The starting design is a 64-residue minibinder modelled against ATP synthase subunit delta from an Armatimonadota bacterium. It rests on a largely helical face of the target, using its first two helices and nearby loops. All structures here are computed, and each outcome comes from comparing modelled interfaces, with nothing measured.

Target: MDPQAAVRYARALLAAAQSSNSVTEAADDLEAIKVILDNRPELRKLLESPRVSRDRKRELIDKLFADRARPVTLKLLRLLVEKRREAELPLVHREFVRLKEESENKLRVHITSAVELKREELDALITKLSSQTGKTILPEVSVDASLIGGIAVRFGDSVIDGSISGALRRLRERLVIEVLKQA

Starting design: MTAAGLVAFIESLDREARSSGSKWLPRIVEVLIDIAPDWPDLTPEQRRRLKRLRRRARRRRRRR

From the binder's first helix, L6 lies against target L46, F9 meets target E42, and E16 forms a salt bridge with target R40. The second helix sets I28, V31, L32 and I35 along a surface that includes target L46, V52, L60 and L64. The binder's loop residues W24 and W39 flank that row. Each mutant is compared with the baseline, the best design so far.

## Mutant 1: L to K at position 6

This mutant is predicted to bind more weakly than the baseline. In the binder's first helix, L6 makes a leucine-to-leucine contact with target L46. With lysine there, the binder has no reliable placement, perhaps because a charged tip suits that nonpolar partner poorly. L6 stays.

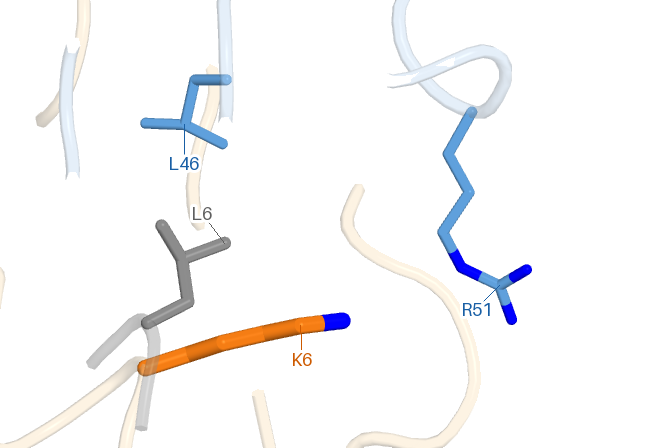
L to K at position 6, overlaid on the baseline's pose near target L46 and R51, with the old side chain gray, the new one orange and target residues blue. In every panel, a dashed line is a polar contact in that particular model; the text follows the consensus of the predictions, so the two can differ.

## Mutant 2: I to K at position 35

This mutation yields a looser predicted binder. I35, in the binder's second helix, rests against target V52 and R56, and the lysine mutant cannot be placed with confidence. Lysine probably gives up compact nonpolar packing while bringing a positive charge near the arginine. I35 stays.

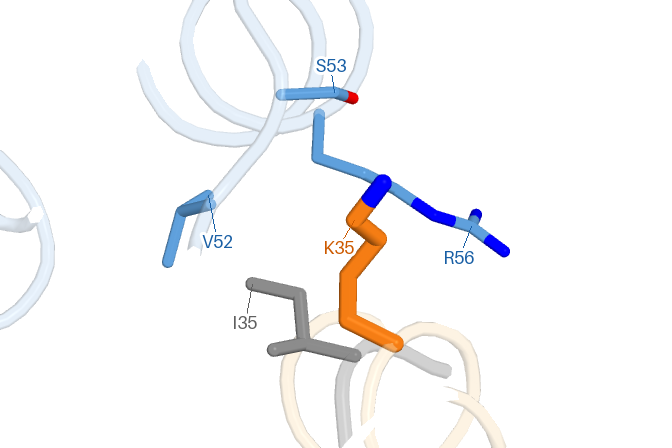
I to K at position 35, overlaid on the baseline's pose beside target V52, S53 and R56.

## Mutant 3: I to E at position 28

The modelled complex is likely looser with this mutation. Binder I28 reaches from the second helix to target L60 and L64, whereas the glutamate mutant's position is uncertain. Shielding a carboxylate from water between leucines is costly, which may explain the loss. I28 is kept.

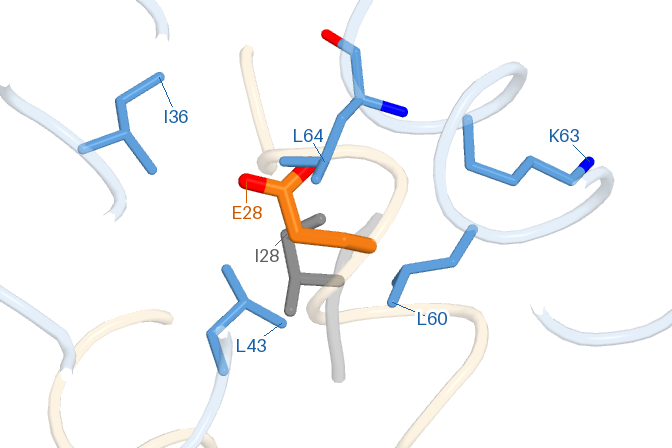
I to E at position 28, overlaid on the baseline's pose among target I36, L43, L60, K63 and L64.

## Mutant 4: W to Q at position 39

Against the baseline, this mutant comes out worse in predicted binding. The binder's loop residue W39 spreads its rings over target L46, R51 and V52. Glutamine leaves no dependable binding arrangement, plausibly because a smaller, polar side chain cannot cover that surface. W39 remains.

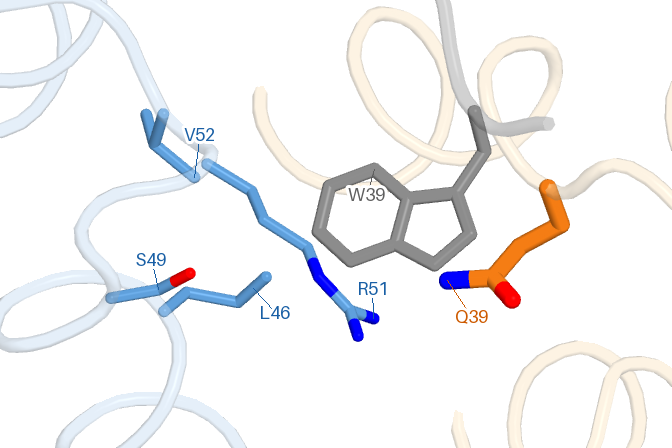
W to Q at position 39, with target L46, S49, R51 and V52.

## Mutant 5: R to L at position 27

This mutation reads as a loss for predicted binding. In the binder's second helix, R27 forms a salt bridge with target D67 and a hydrogen bond to the backbone of target K63. Leucine can make neither, and the binder's placement becomes unclear. One mutant cannot tell us whether losing arginine or adding leucine is responsible. The baseline stands.

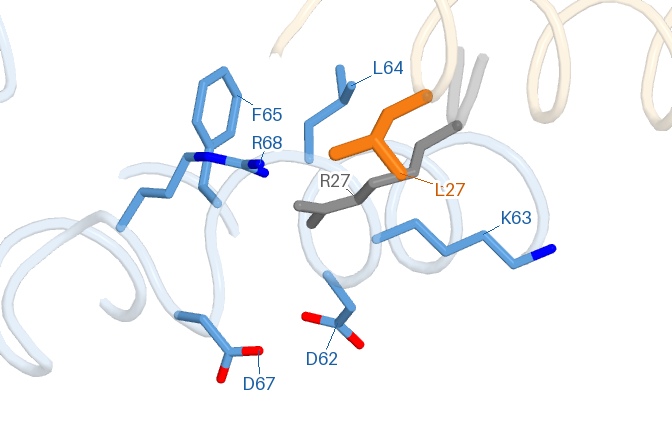
R to L at position 27, with target D62, K63, L64, F65, D67 and R68.

## Mutant 6: R to A at position 62

Binding is predicted to be weaker than the baseline's. Binder R62 sits in the third helix without any consistent target contact, yet the alanine mutant also lacks a trustworthy placement. The contacts do not explain this. The starting complex may be easily unsettled, so the chemical explanations above deserve caution. R62 is retained.

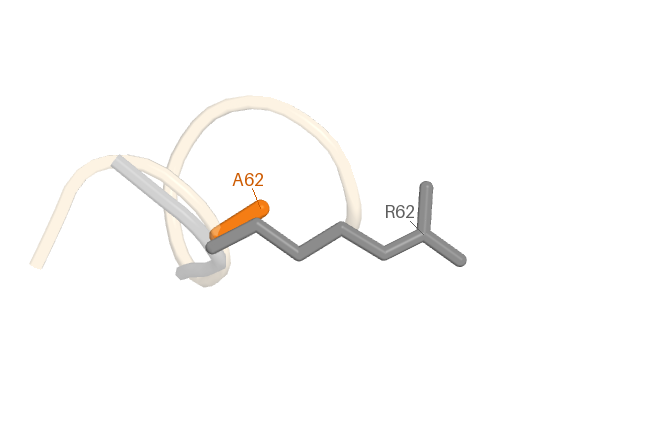
R to A at position 62, overlaid on the baseline's pose, with no target residue near enough to draw.

## Mutant 7: D to G at position 34

This mutation gives a tighter predicted binder. D34, in the binder's second helix, hydrogen-bonds through its backbone to target R56, but its negative side chain lies near target E59, also negative. Glycine keeps the backbone bond and removes the charge. Relief from repulsion is the likely benefit, and it comes even though binder R27 loses its hydrogen bond to target K63. G34 enters the baseline.

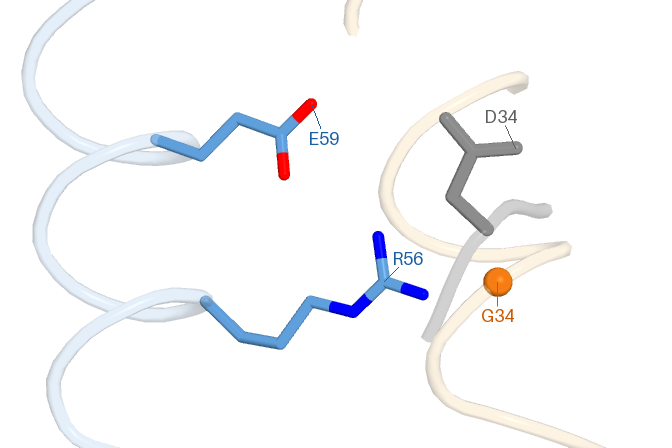
D to G at position 34, with target R56 and E59.

## Mutant 8: W to Q at position 39

With G34 in place, this mutant's complex is predicted to be much looser than the baseline's. Where binder W39 covers target L46, R51 and V52, glutamine only grazes R51. Binder R27 also stops resting against target K63. The missing coverage supports the idea that this loop needs a broad side chain. W39 stays.

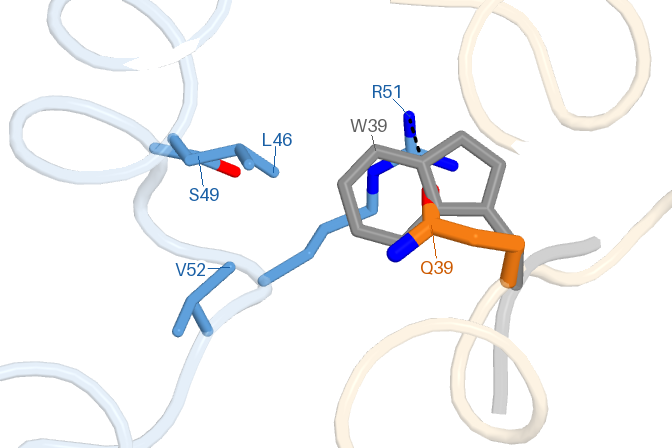
W to Q at position 39, beside target L46, S49, R51 and V52.

## Mutant 9: F to E at position 9

Compared with the baseline, predicted binding is far worse. F9, in the binder's first helix, now lies against target E42 and L43, and the glutamate mutant has no convincing placement. Both the loss of the ring and a negative charge near E42 could contribute. F9 is kept.

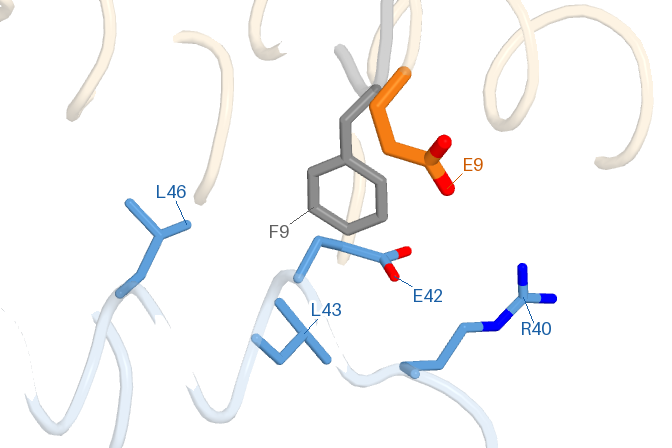
F to E at position 9, with target R40, E42, L43 and L46.

## Mutant 10: F to A at position 9

This mutation also counts as a predicted loss. Alanine still contacts target E42 but no longer reaches target L43. Binder L32 picks up a contact with L43, apparently without making up the difference. Since alanine adds no charge, the ring's bulk itself seems useful. F9 remains.

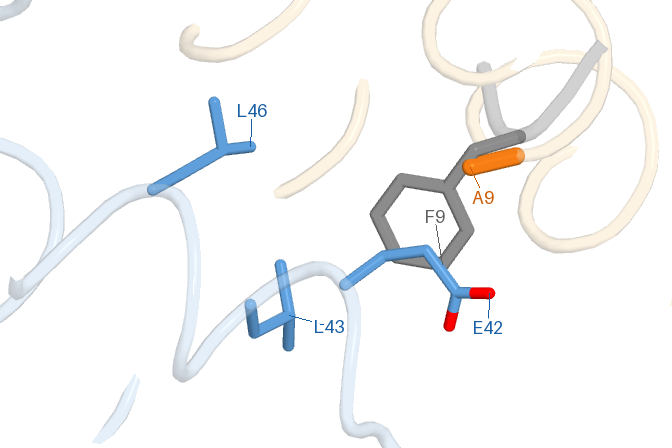
F to A at position 9, with target E42, L43 and L46.

## Mutant 11: F to K at position 9

This mutant's predicted binding is much weaker than the baseline's. Lysine could in principle pair with target E42, but the packing of F9 on target E42 and L43 gives way to an unresolved placement. Either charge fares worse than alanine, suggesting that this site prefers nonpolar bulk and tolerates charge poorly. The baseline keeps F9.

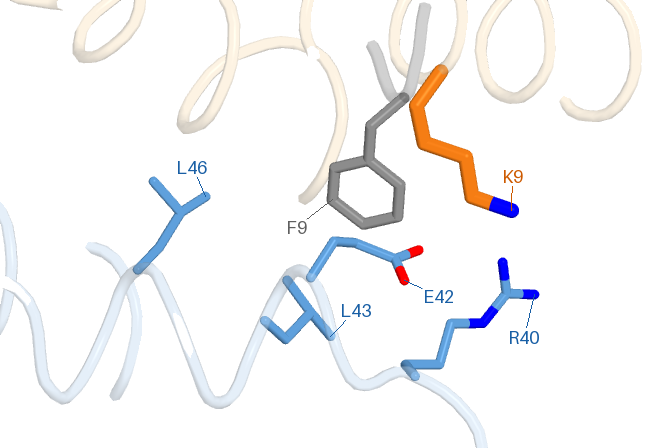
F to K at position 9, with target R40, E42, L43 and L46.

## Mutant 12: L to T at position 32

Applied to the baseline, this mutation yields a tighter predicted binder. L32, in the binder's second helix, only brushes target L46 and L60, and threonine makes similarly light contact with target L43 and L46. The gains appear elsewhere: binder W24 now rests on target I36, and binder I35 on target L46. A smaller side chain may let these residues settle closer. T32 is carried forward alongside G34.

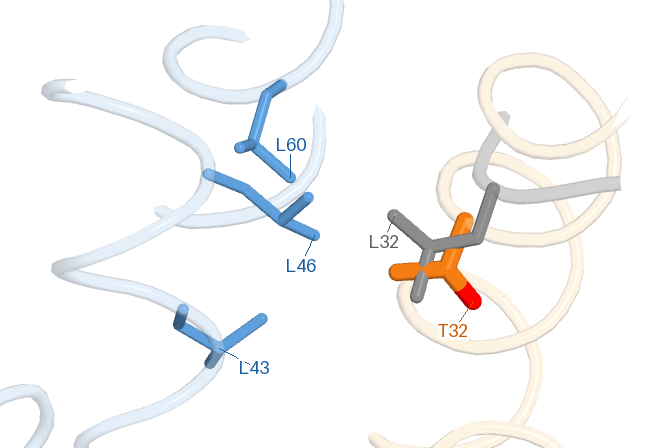
L to T at position 32, with target L43, L46 and L60.

## Mutant 13: W to Q at position 39

On the baseline carrying T32 and G34, this mutation is expected to loosen the complex greatly. Binder W39 still spans target L46, R51 and V52, and with glutamine no credible placement emerges. The improvements elsewhere do not appear to make the tryptophan dispensable, so it stays.

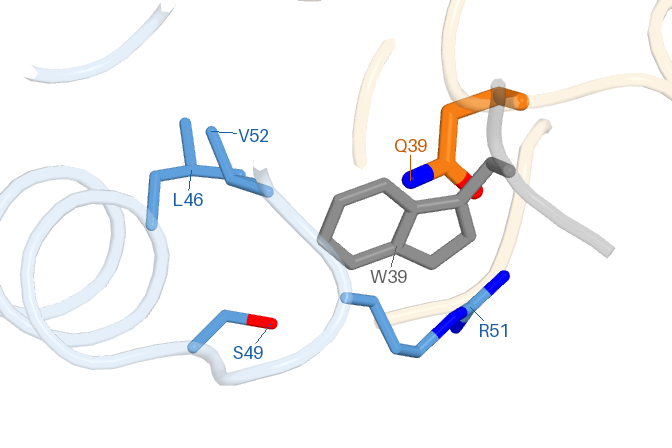
W to Q at position 39, near target L46, S49, R51 and V52.

## Mutant 14: I to V at position 35

Relative to the baseline, the predicted result is worse. Binder I35 contacts target L46, V52 and R56, while valine, one carbon shorter, holds only V52. Taken with the lysine mutant, this suggests that the position needs both nonpolar character and enough reach. I35 is retained.

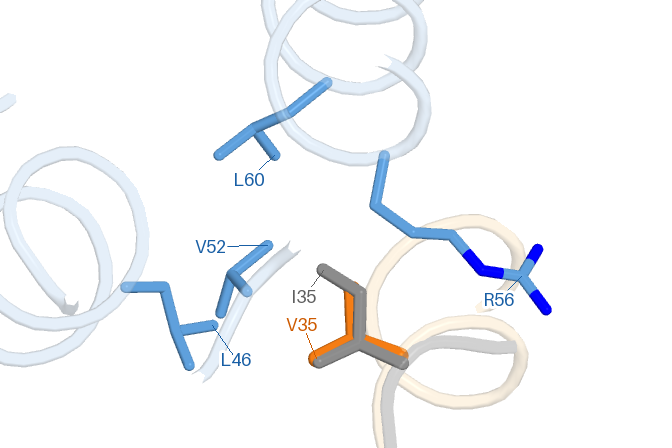
I to V at position 35, with target L46, V52, R56 and L60.

## Mutant 15: R to G at position 27

This mutation is a predicted gain for binding. Binder R27 has a salt bridge with target D67, which glycine gives up for a faint contact with target K63. The contacts do not explain the gain, though exposed salt bridges often contribute little. The earlier loss with leucine may therefore reflect leucine itself or the different baseline. G27 is carried forward.

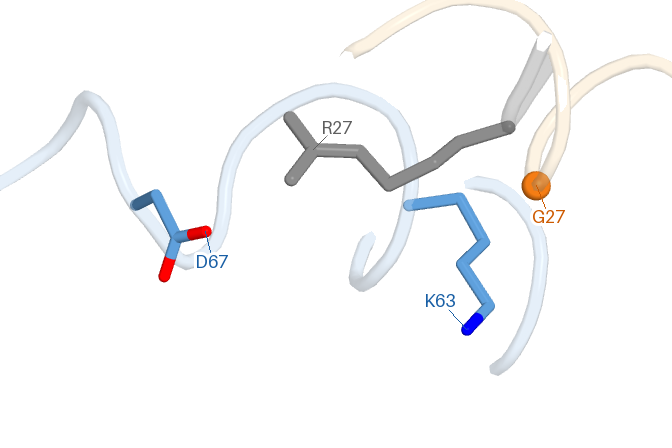
R to G at position 27, with target K63 and D67.

## The resulting design

The best design combines D to G at position 34, L to T at position 32 and R to G at position 27. Its interface is confidently modelled, and it is predicted to bind far better than the start.

Final design: MTAAGLVAFIESLDREARSSGSKWLPGIVEVTIGIAPDWPDLTPEQRRRLKRLRRRARRRRRRR

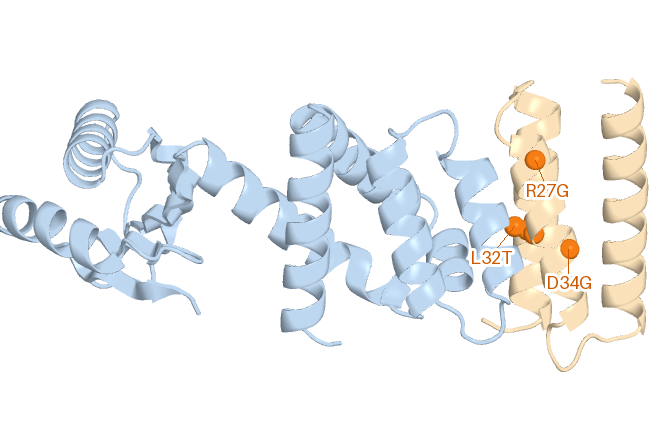
The whole final complex, with the target pale blue, the binder pale orange and side chains that differ from the start as orange spheres.

## What this target wants

The predictions favor large nonpolar binder side chains at the main packing sites: F9 on target E42 and L43, I35 on target L46, V52 and R56, and W39 on target L46, R51 and V52. Binder L6 on target L46 and I28 on target K63 and L64 also appear to need nonpolar character, though each was tested only once, on the start.

Binder M1, V31, P40 and W24 add packing, with W24 also hydrogen-bonding to the backbone of target K63 and L64, while binder E16 pairs with target R40. None of these was mutated, so their importance is untested.

Between the packing residues of the second helix, the predictions favor small, uncharged residues: glycine at 27 and 34, and threonine at 32. They disfavor charge at binder positions 6, 9, 28 and 35, smaller side chains at 9, 35 and 39, and an acidic side chain beside target E59.